Student: The target is the Hpt protein from Sediminispirochaeta.

Target sequence: MRCMETIIHFDAAESALRLDRETLLMLLDAFFSTREDYIKPIKGAIESRDAEALRSEAHRLKGAANNLRVTKIGTLAQTLEKSSSDADPSLLLSTLEQIEVSFSAGEKELSVLKSEV

Starting antibody Fv, numbered sequentially along each chain: VH: EVQLQESGPSLVKPSQTLSLTCSVTGDSVSSGIWSWIRKFPGNKLEYMGYIFGAGTTAYHPSLKSRISITRDTSKNQYYLQLNSVTTEDTATYYCASLTGEVWGAGTTVTVSS VL: DIVLTQSPATLSVTPGDSVSLSCRASQSISHLLHWYQQKSHESPRLLIKYATQSLSGIPSRFSGSGSGTDFTLSINSVETEDFGMYFCQQLFSFPLTFGGGTKLEIK

A model of the two together, with the target as the first chain:
Amino acid sequence: MRCMETIIHFDAAESALRLDRETLLMLLDAFFSTREDYIKPIKGAIESRDAEALRSEAHRLKGAANNLRVTKIGTLAQTLEKSSSDADPSLLLSTLEQIEVSFSAGEKELSVLKSEV
Amino acid sequence: EVQLQESGPSLVKPSQTLSLTCSVTGDSVSSGIWSWIRKFPGNKLEYMGYIFGAGTTAYHPSLKSRISITRDTSKNQYYLQLNSVTTEDTATYYCASLTGEVWGAGTTVTVSS
Amino acid sequence: DIVLTQSPATLSVTPGDSVSLSCRASQSISHLLHWYQQKSHESPRLLIKYATQSLSGIPSRFSGSGSGTDFTLSINSVETEDFGMYFCQQLFSFPLTFGGGTKLEIK
Repeated sequence: MRCMETIIHFDAAESALRLDRETLLMLLDAFFSTREDYIKPIKGAIESRDAEALRSEAHRLKGAANNLRVTKIGTLAQTLEKSSSDADPSLLLSTLEQIEVSFSAGEKELSVLKSEV
Repeated sequence: EVQLQESGPSLVKPSQTLSLTCSVTGDSVSSGIWSWIRKFPGNKLEYMGYIFGAGTTAYHPSLKSRISITRDTSKNQYYLQLNSVTTEDTATYYCASLTGEVWGAGTTVTVSS
Repeated sequence: DIVLTQSPATLSVTPGDSVSLSCRASQSISHLLHWYQQKSHESPRLLIKYATQSLSGIPSRFSGSGSGTDFTLSINSVETEDFGMYFCQQLFSFPLTFGGGTKLEIK
């Protein structure tokens, strides 16, 4: 059984953004509830082999995730951002699958955090 | 003291792009989180979206295909762009801080032929 | 989307009356609700944060209570300057949403 990796580094985000708990929960809710706004363009770029679109959309996801200290998603997005124009699409889709799993795990963490409010 | 002021056109034709500016004084755009909110005729308010000083945005799902929120830290401004407007976009538009502590005065935009 | 239902739509009172305005959420939003006042030709003003938190510069006659789905803004001894629109806003789930408002008017 693998160790559960924390998706949301809440205390770090709260400190770095200098936000109260309630405001940070709202911002995290916005990030996770709009996940398809990141996933769909990235998937489209991989499938169409559009390397510049992939870099741009991966950079956008990386920025949003790291800003909120959702660093697993940020790291995976950076892998896509730095991928070569010749990268195997199946490898890129595997990385995107890890991003989707991380979004789902983070949504569960967020649900627990919101229940403790 | 933080102050926000909207500027832009009061009349826009259908299918055009609505572009508004929010000028921020008393705080740096780069250090806050800033929003656009609109109030329709009949007193219905809609939270359109927000932008971090670093540039990250979140948009209302019903608007995401048409909306863009950007900022210019050197001018201490942030912007709303709403594409392909219809008469249903007629509203008073407000810039505001993320959680509503500070609001601009509002600017009324009419979408009409 | 979380729907906020404000009642009554209009509340007619005499200055000096004490009143309560209701906001009901379509699901639990914990304490994550703001109250705003908007007078004619003005922008909204934040009165109460997170259901119950008072703010500097807001008269103490304004107070908030409730959690979960049922919230109340109370105005103890209404003054003539208090007439106008009152809105609630939930901050629990994106997209953030507002109630339809209550108009407080002179009887």

Tutor: Every structure and binding effect discussed here is predicted by computation, not measured.

Student: What does the first trial, VL L96M in CDR-L3, do?

Tutor: It is expected to enhance affinity. Both leucine and methionine rest against M26 on a target helix. The partner is unchanged, so perhaps the unbranched, flexible methionine simply fits it better. This design becomes the reference, the best so far, on which further substitutions are made.

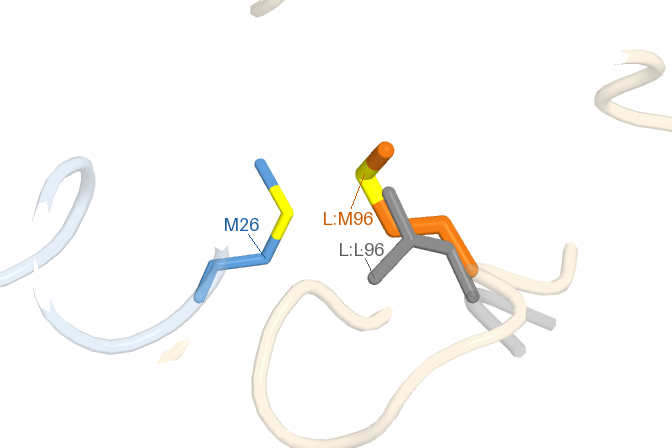
VL L96M beside target M26, with the old side chain in gray, the new one in orange and the target's residues in blue. Dashes in these pictures mark polar contacts in a single prediction; the text counts only contacts that most of the models share.

Student: What about VH F52L, in CDR-H2?

Tutor: Predicted affinity rises. The phenylalanine lies against target L17, L27 and N67, whereas the smaller leucine only grazes L27 and N67. Less contact does not explain a gain, so the reason is unclear. VH L52 joins the reference.

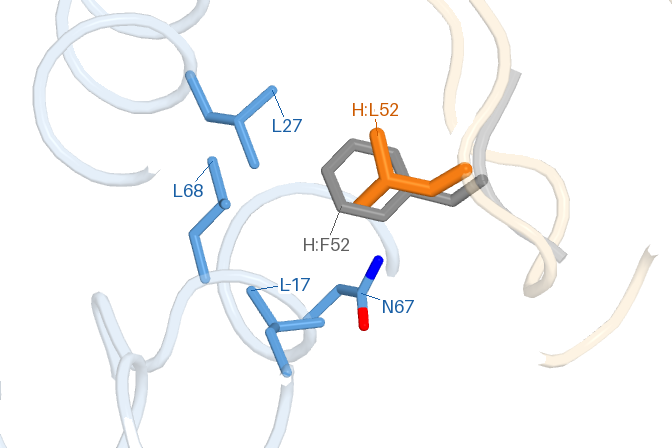
VH F52L with target L17, L27, N67 and L68.

Student: How does VH Y50W + VL L91F fare?

Tutor: The pair is computed to be favorable. In CDR-H2, VH W50 keeps the tyrosine's contacts with target L27 and A30 and also reaches M26. In CDR-L3, VL L91 only brushes target M26, while F91 presses against both T23 and M26. Elsewhere, VL Y50 gains a hydrogen bond to target D20.

The larger rings plausibly cover more of this mostly nonpolar helix face, though neither can be credited alone. Both are carried forward.

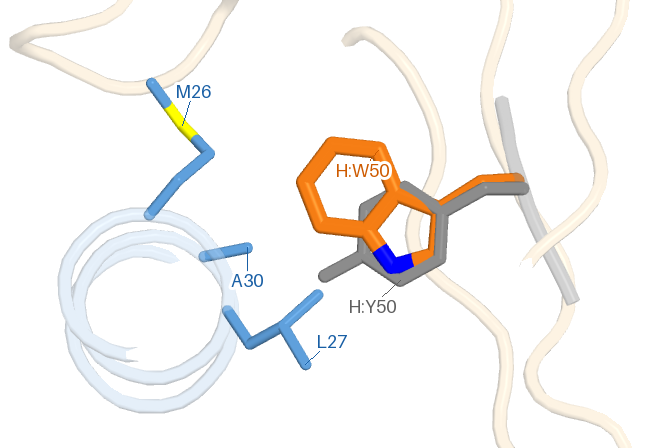
VH Y50W with target M26, L27 and A30.

Student: And VH L98M + VL Y50W?

Tutor: Predicted affinity stays about level. In CDR-H3, VH L98 by now sits at the fringe of target T23 and L27, and methionine makes fuller contact with T23, M26 and L27. In CDR-L2, VL W50 still leans on target E22 but lacks the tyrosine's hydrogen bond to D20. A gain may offset a loss, or neither may matter much. The reference stands.

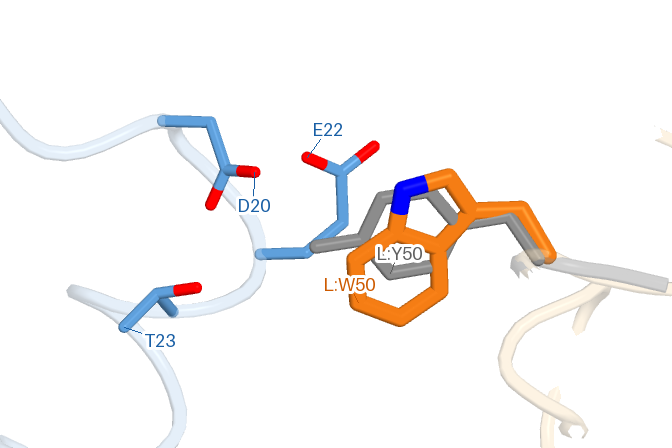
VL Y50W with target D20, E22 and T23.

Student: What happens with VL S93A, in CDR-L3?

Tutor: It is expected neither to help nor to hurt. Serine and alanine both just skim target M26, D29 and K114, so the hydroxyl seems to contribute little. Neighboring VL F94 loses its contact with target M26, at no evident cost. The reference keeps serine.

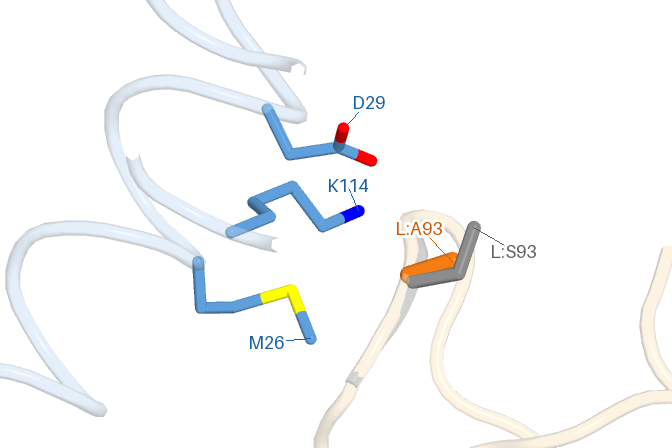
VL S93A with target M26, D29 and K114.

Student: What comes of VL F94G + VL M96L?

Tutor: Predicted affinity falls sharply. In CDR-L3, the VL F94 ring spreads over target M26, D29, A30 and T34, and glycine retains only the backbone hydrogen bond to D29. VL L96 still meets target M26, but it undoes the earlier gain. In CDR-L1, VL S30 loses its hydrogen bond to the backbone of target V117, and VL L32 loses contact with that residue too.

Removing the ring probably uncovers the helix and may loosen the loop, but this trial cannot divide the loss between the substitutions. Neither is kept.

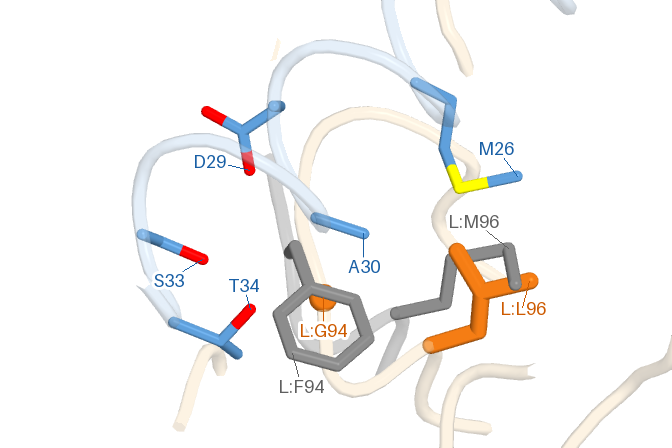
VL F94G + VL M96L with target M26, D29, A30, S33 and T34.

Student: What does VL H31W do in CDR-L1?

Tutor: It is computed to be roughly neutral. The histidine rests on target V117, and tryptophan extends that contact to E22. A charged glutamate and the end of the chain may offer a large ring little nonpolar surface to bury. Histidine stays.

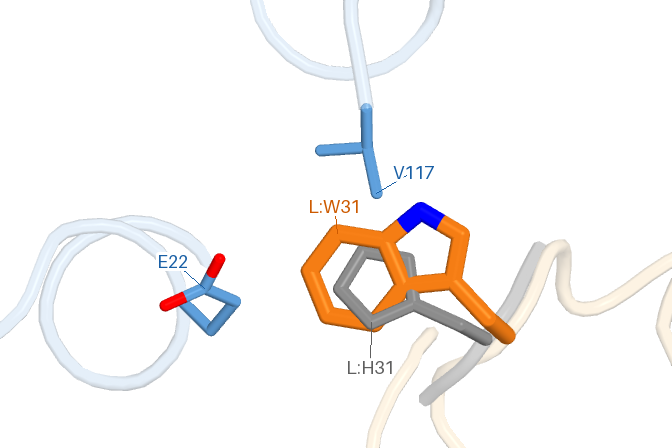
VL H31W with target E22 and V117.

Student: How about VL Y50R + VL F92D?

Tutor: Together they are expected to reduce affinity. VL R50 forms salt bridges with target D20 and E22, replacing the tyrosine's hydrogen bond and packing. In CDR-L3, VL D92 keeps the backbone hydrogen bond to target K114 but loses the ring's contact with that lysine, and forms no salt bridge with it. The contacts of VL S30 and L32 with target V117 also disappear.

Charged groups are costly to strip of water, so the new bridges may not repay the lost packing. Either substitution could be responsible, and both are dropped.

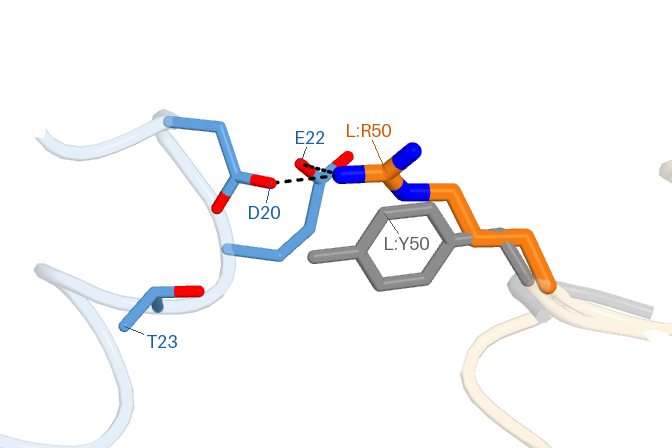
VL Y50R with target D20, E22 and T23.

Student: What is the effect of VH L98I?

Tutor: Predicted affinity hardly moves. Like leucine, isoleucine makes only glancing contact with target T23 and L27, so shifting the branch point presumably changes little that the target encounters. The reference retains leucine.

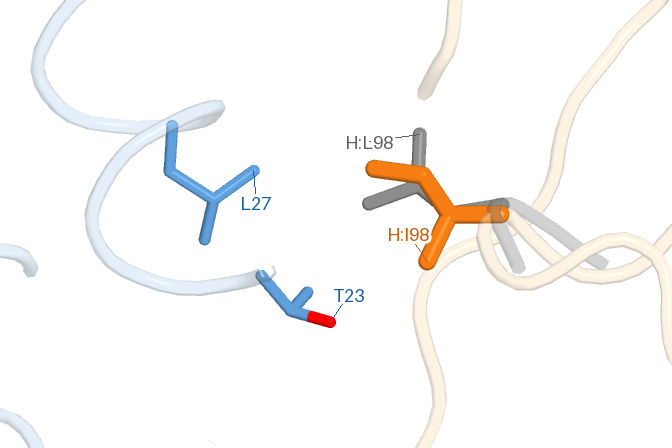
VH L98I with target T23 and L27.

Student: And VH L52F, which restores the starting residue?

Tutor: No clear change in affinity is expected. In the current reference, VH L52 sits against target L27. Phenylalanine reaches L17, L27, N67 and L68, and VH T56 gains a hydrogen bond to target N67, yet these additions bring no predicted benefit.

Leucine's earlier advantage does not reappear either. It may depend on the surroundings, which now include VH W50 and VL F91. Leucine remains.

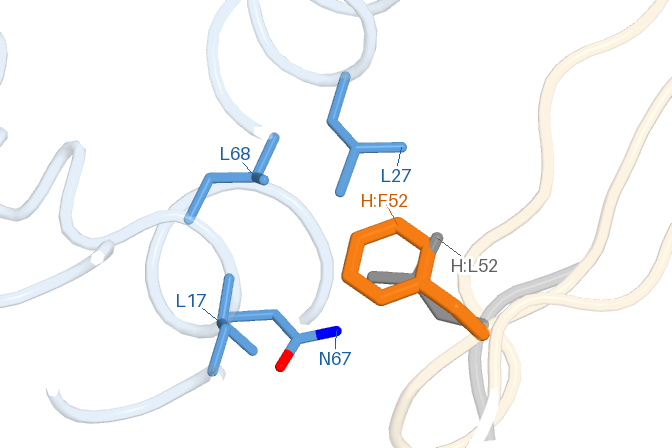
VH L52F with target L17, L27, N67 and L68.

Student: What about VH A54G, also in CDR-H2?

Tutor: The computed effect is about neutral. Alanine and glycine both lie at the very edge of target N67, so the methyl group appears to have little to do. The reference is unchanged.

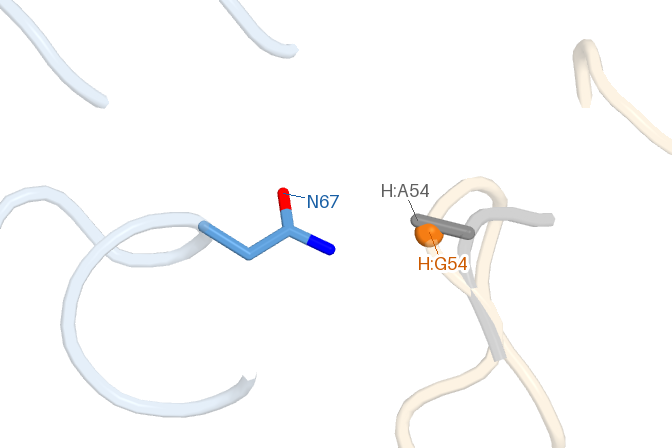
VH A54G with target N67.

Student: How does VL S93K turn out?

Tutor: It leaves predicted affinity much as it is. Lysine, like serine, only brushes target M26, D29 and K114, and it makes no salt bridge with D29. Together with the alanine result, this suggests a side chain that is little involved in the interface. Serine stays.

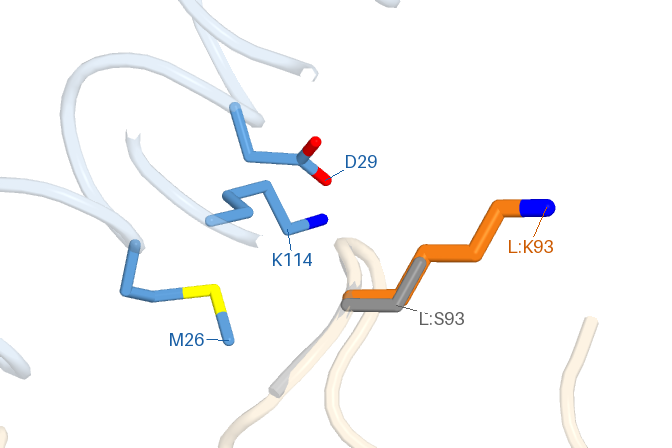
VL S93K with target M26, D29 and K114.

Student: What follows from VH L52I?

Tutor: It is not expected to shift affinity appreciably. Isoleucine nestles against target L27 just as leucine does. In this background, leucine, isoleucine and phenylalanine all perform similarly, perhaps because each gives L27 a nonpolar partner. The reference keeps leucine.

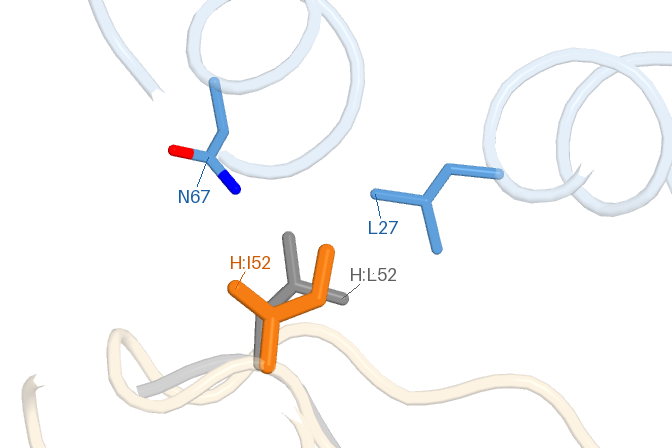
VH L52I with target L27 and N67.

Student: And VL H31K?

Tutor: It is computed to be neither favorable nor unfavorable. The histidine's packing against target V117 gives way to light contact with E22 and V117, with no salt bridge to the glutamate. Since tryptophan adds contact and lysine weakens it with the same outcome, this position seems tolerant. Histidine is retained.

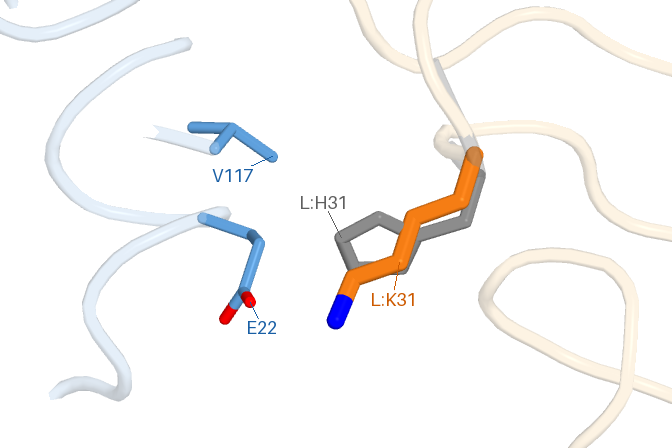
VL H31K with target E22 and V117.

Student: What does VH A54Y do?

Tutor: Predicted affinity holds roughly steady. For all its size, tyrosine only grazes target N67, as alanine and glycine do. The ring probably finds no target surface to settle on, and it is not adopted.

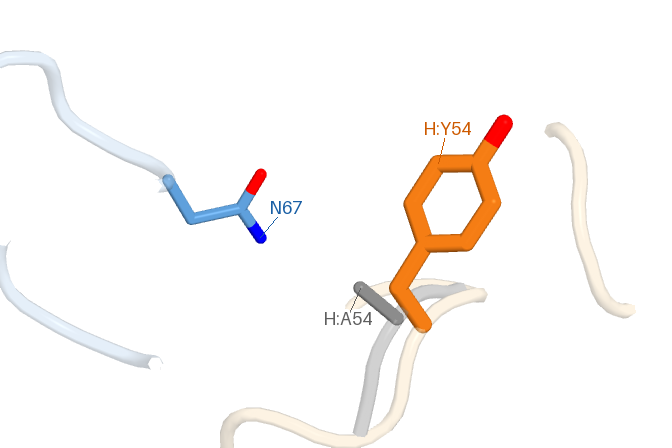
VH A54Y with target N67.

Student: What happens with VH W50M?

Tutor: It is expected to make little difference. Tryptophan spans target M26, L27 and A30, while methionine holds on to L27 alone, and VL F94 also loses its packing against target D29. The contacts do not explain why this costs so little. The large ring seems dispensable here, which cautions against crediting it for the gain from VH Y50W + VL L91F. The reference keeps tryptophan.

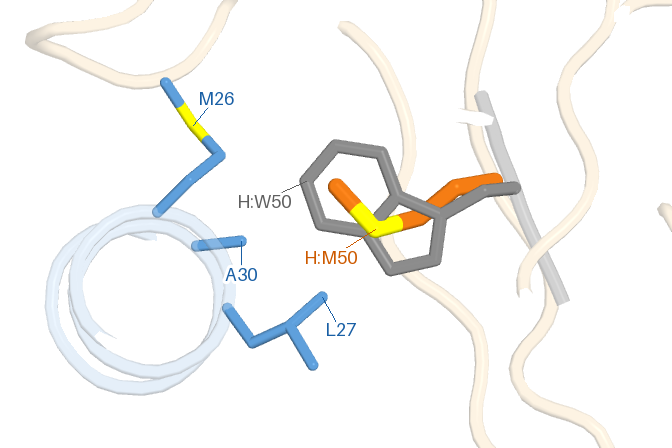
VH W50M with target M26, L27 and A30.

Student: Which design is best overall?

Tutor: The one carrying VH Y50W + VH F52L + VL L91F + VL L96M. Its predicted affinity is far above that of the start, and its interface is modelled with confidence.

Final sequences: VH: EVQLQESGPSLVKPSQTLSLTCSVTGDSVSSGIWSWIRKFPGNKLEYMGWILGAGTTAYHPSLKSRISITRDTSKNQYYLQLNSVTTEDTATYYCASLTGEVWGAGTTVTVSS VL: DIVLTQSPATLSVTPGDSVSLSCRASQSISHLLHWYQQKSHESPRLLIKYATQSLSGIPSRFSGSGSGTDFTLSINSVETEDFGMYFCQQFFSFPMTFGGGTKLEIK

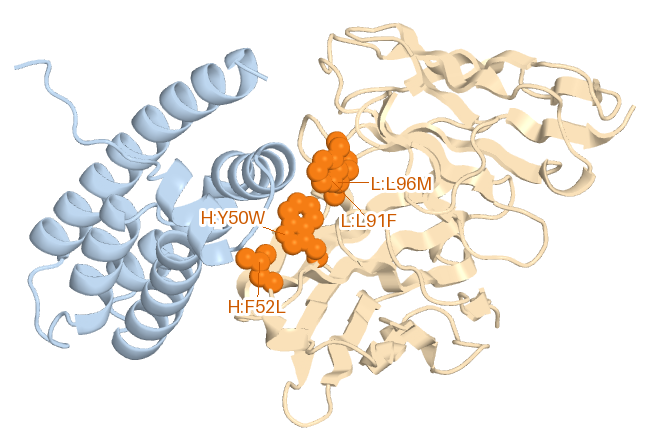
The whole final complex, with the target in pale blue, the binder in pale orange and the side chains that differ from the start as orange spheres.

Student: What does this target want from a binder?

Tutor: The predictions favor nonpolar cover for the target helix running through T23, M26, L27, A30 and T34. CDR-L3 supplies much of it, with aromatic rings at VL 91 and 94 and methionine, preferred to leucine, at VL 96. Of these, only the methionine's benefit is seen in isolation. Target L27 is met by VH I33 and by hydrophobic side chains at VH 50 and 52, where the exact shape seems negotiable.

Around that core, the favored design has VL Y50 hydrogen-bonded to target D20, VL F92 against target K114, VL S30 and L32 holding target V117, and framework VH K64 in a salt bridge with target D37. These are modelled contacts whose separate contributions are untested.

The changes to avoid are removing the VL F94 ring while returning VL 96 to leucine, and trading the rings at VL 50 and 92 together for charges. Extra bulk or charge at VL 31, VL 93 or VH 54 brings no predicted gain in the forms tried, so more contact or a nearby opposite charge is not in itself a reason to expect tighter binding.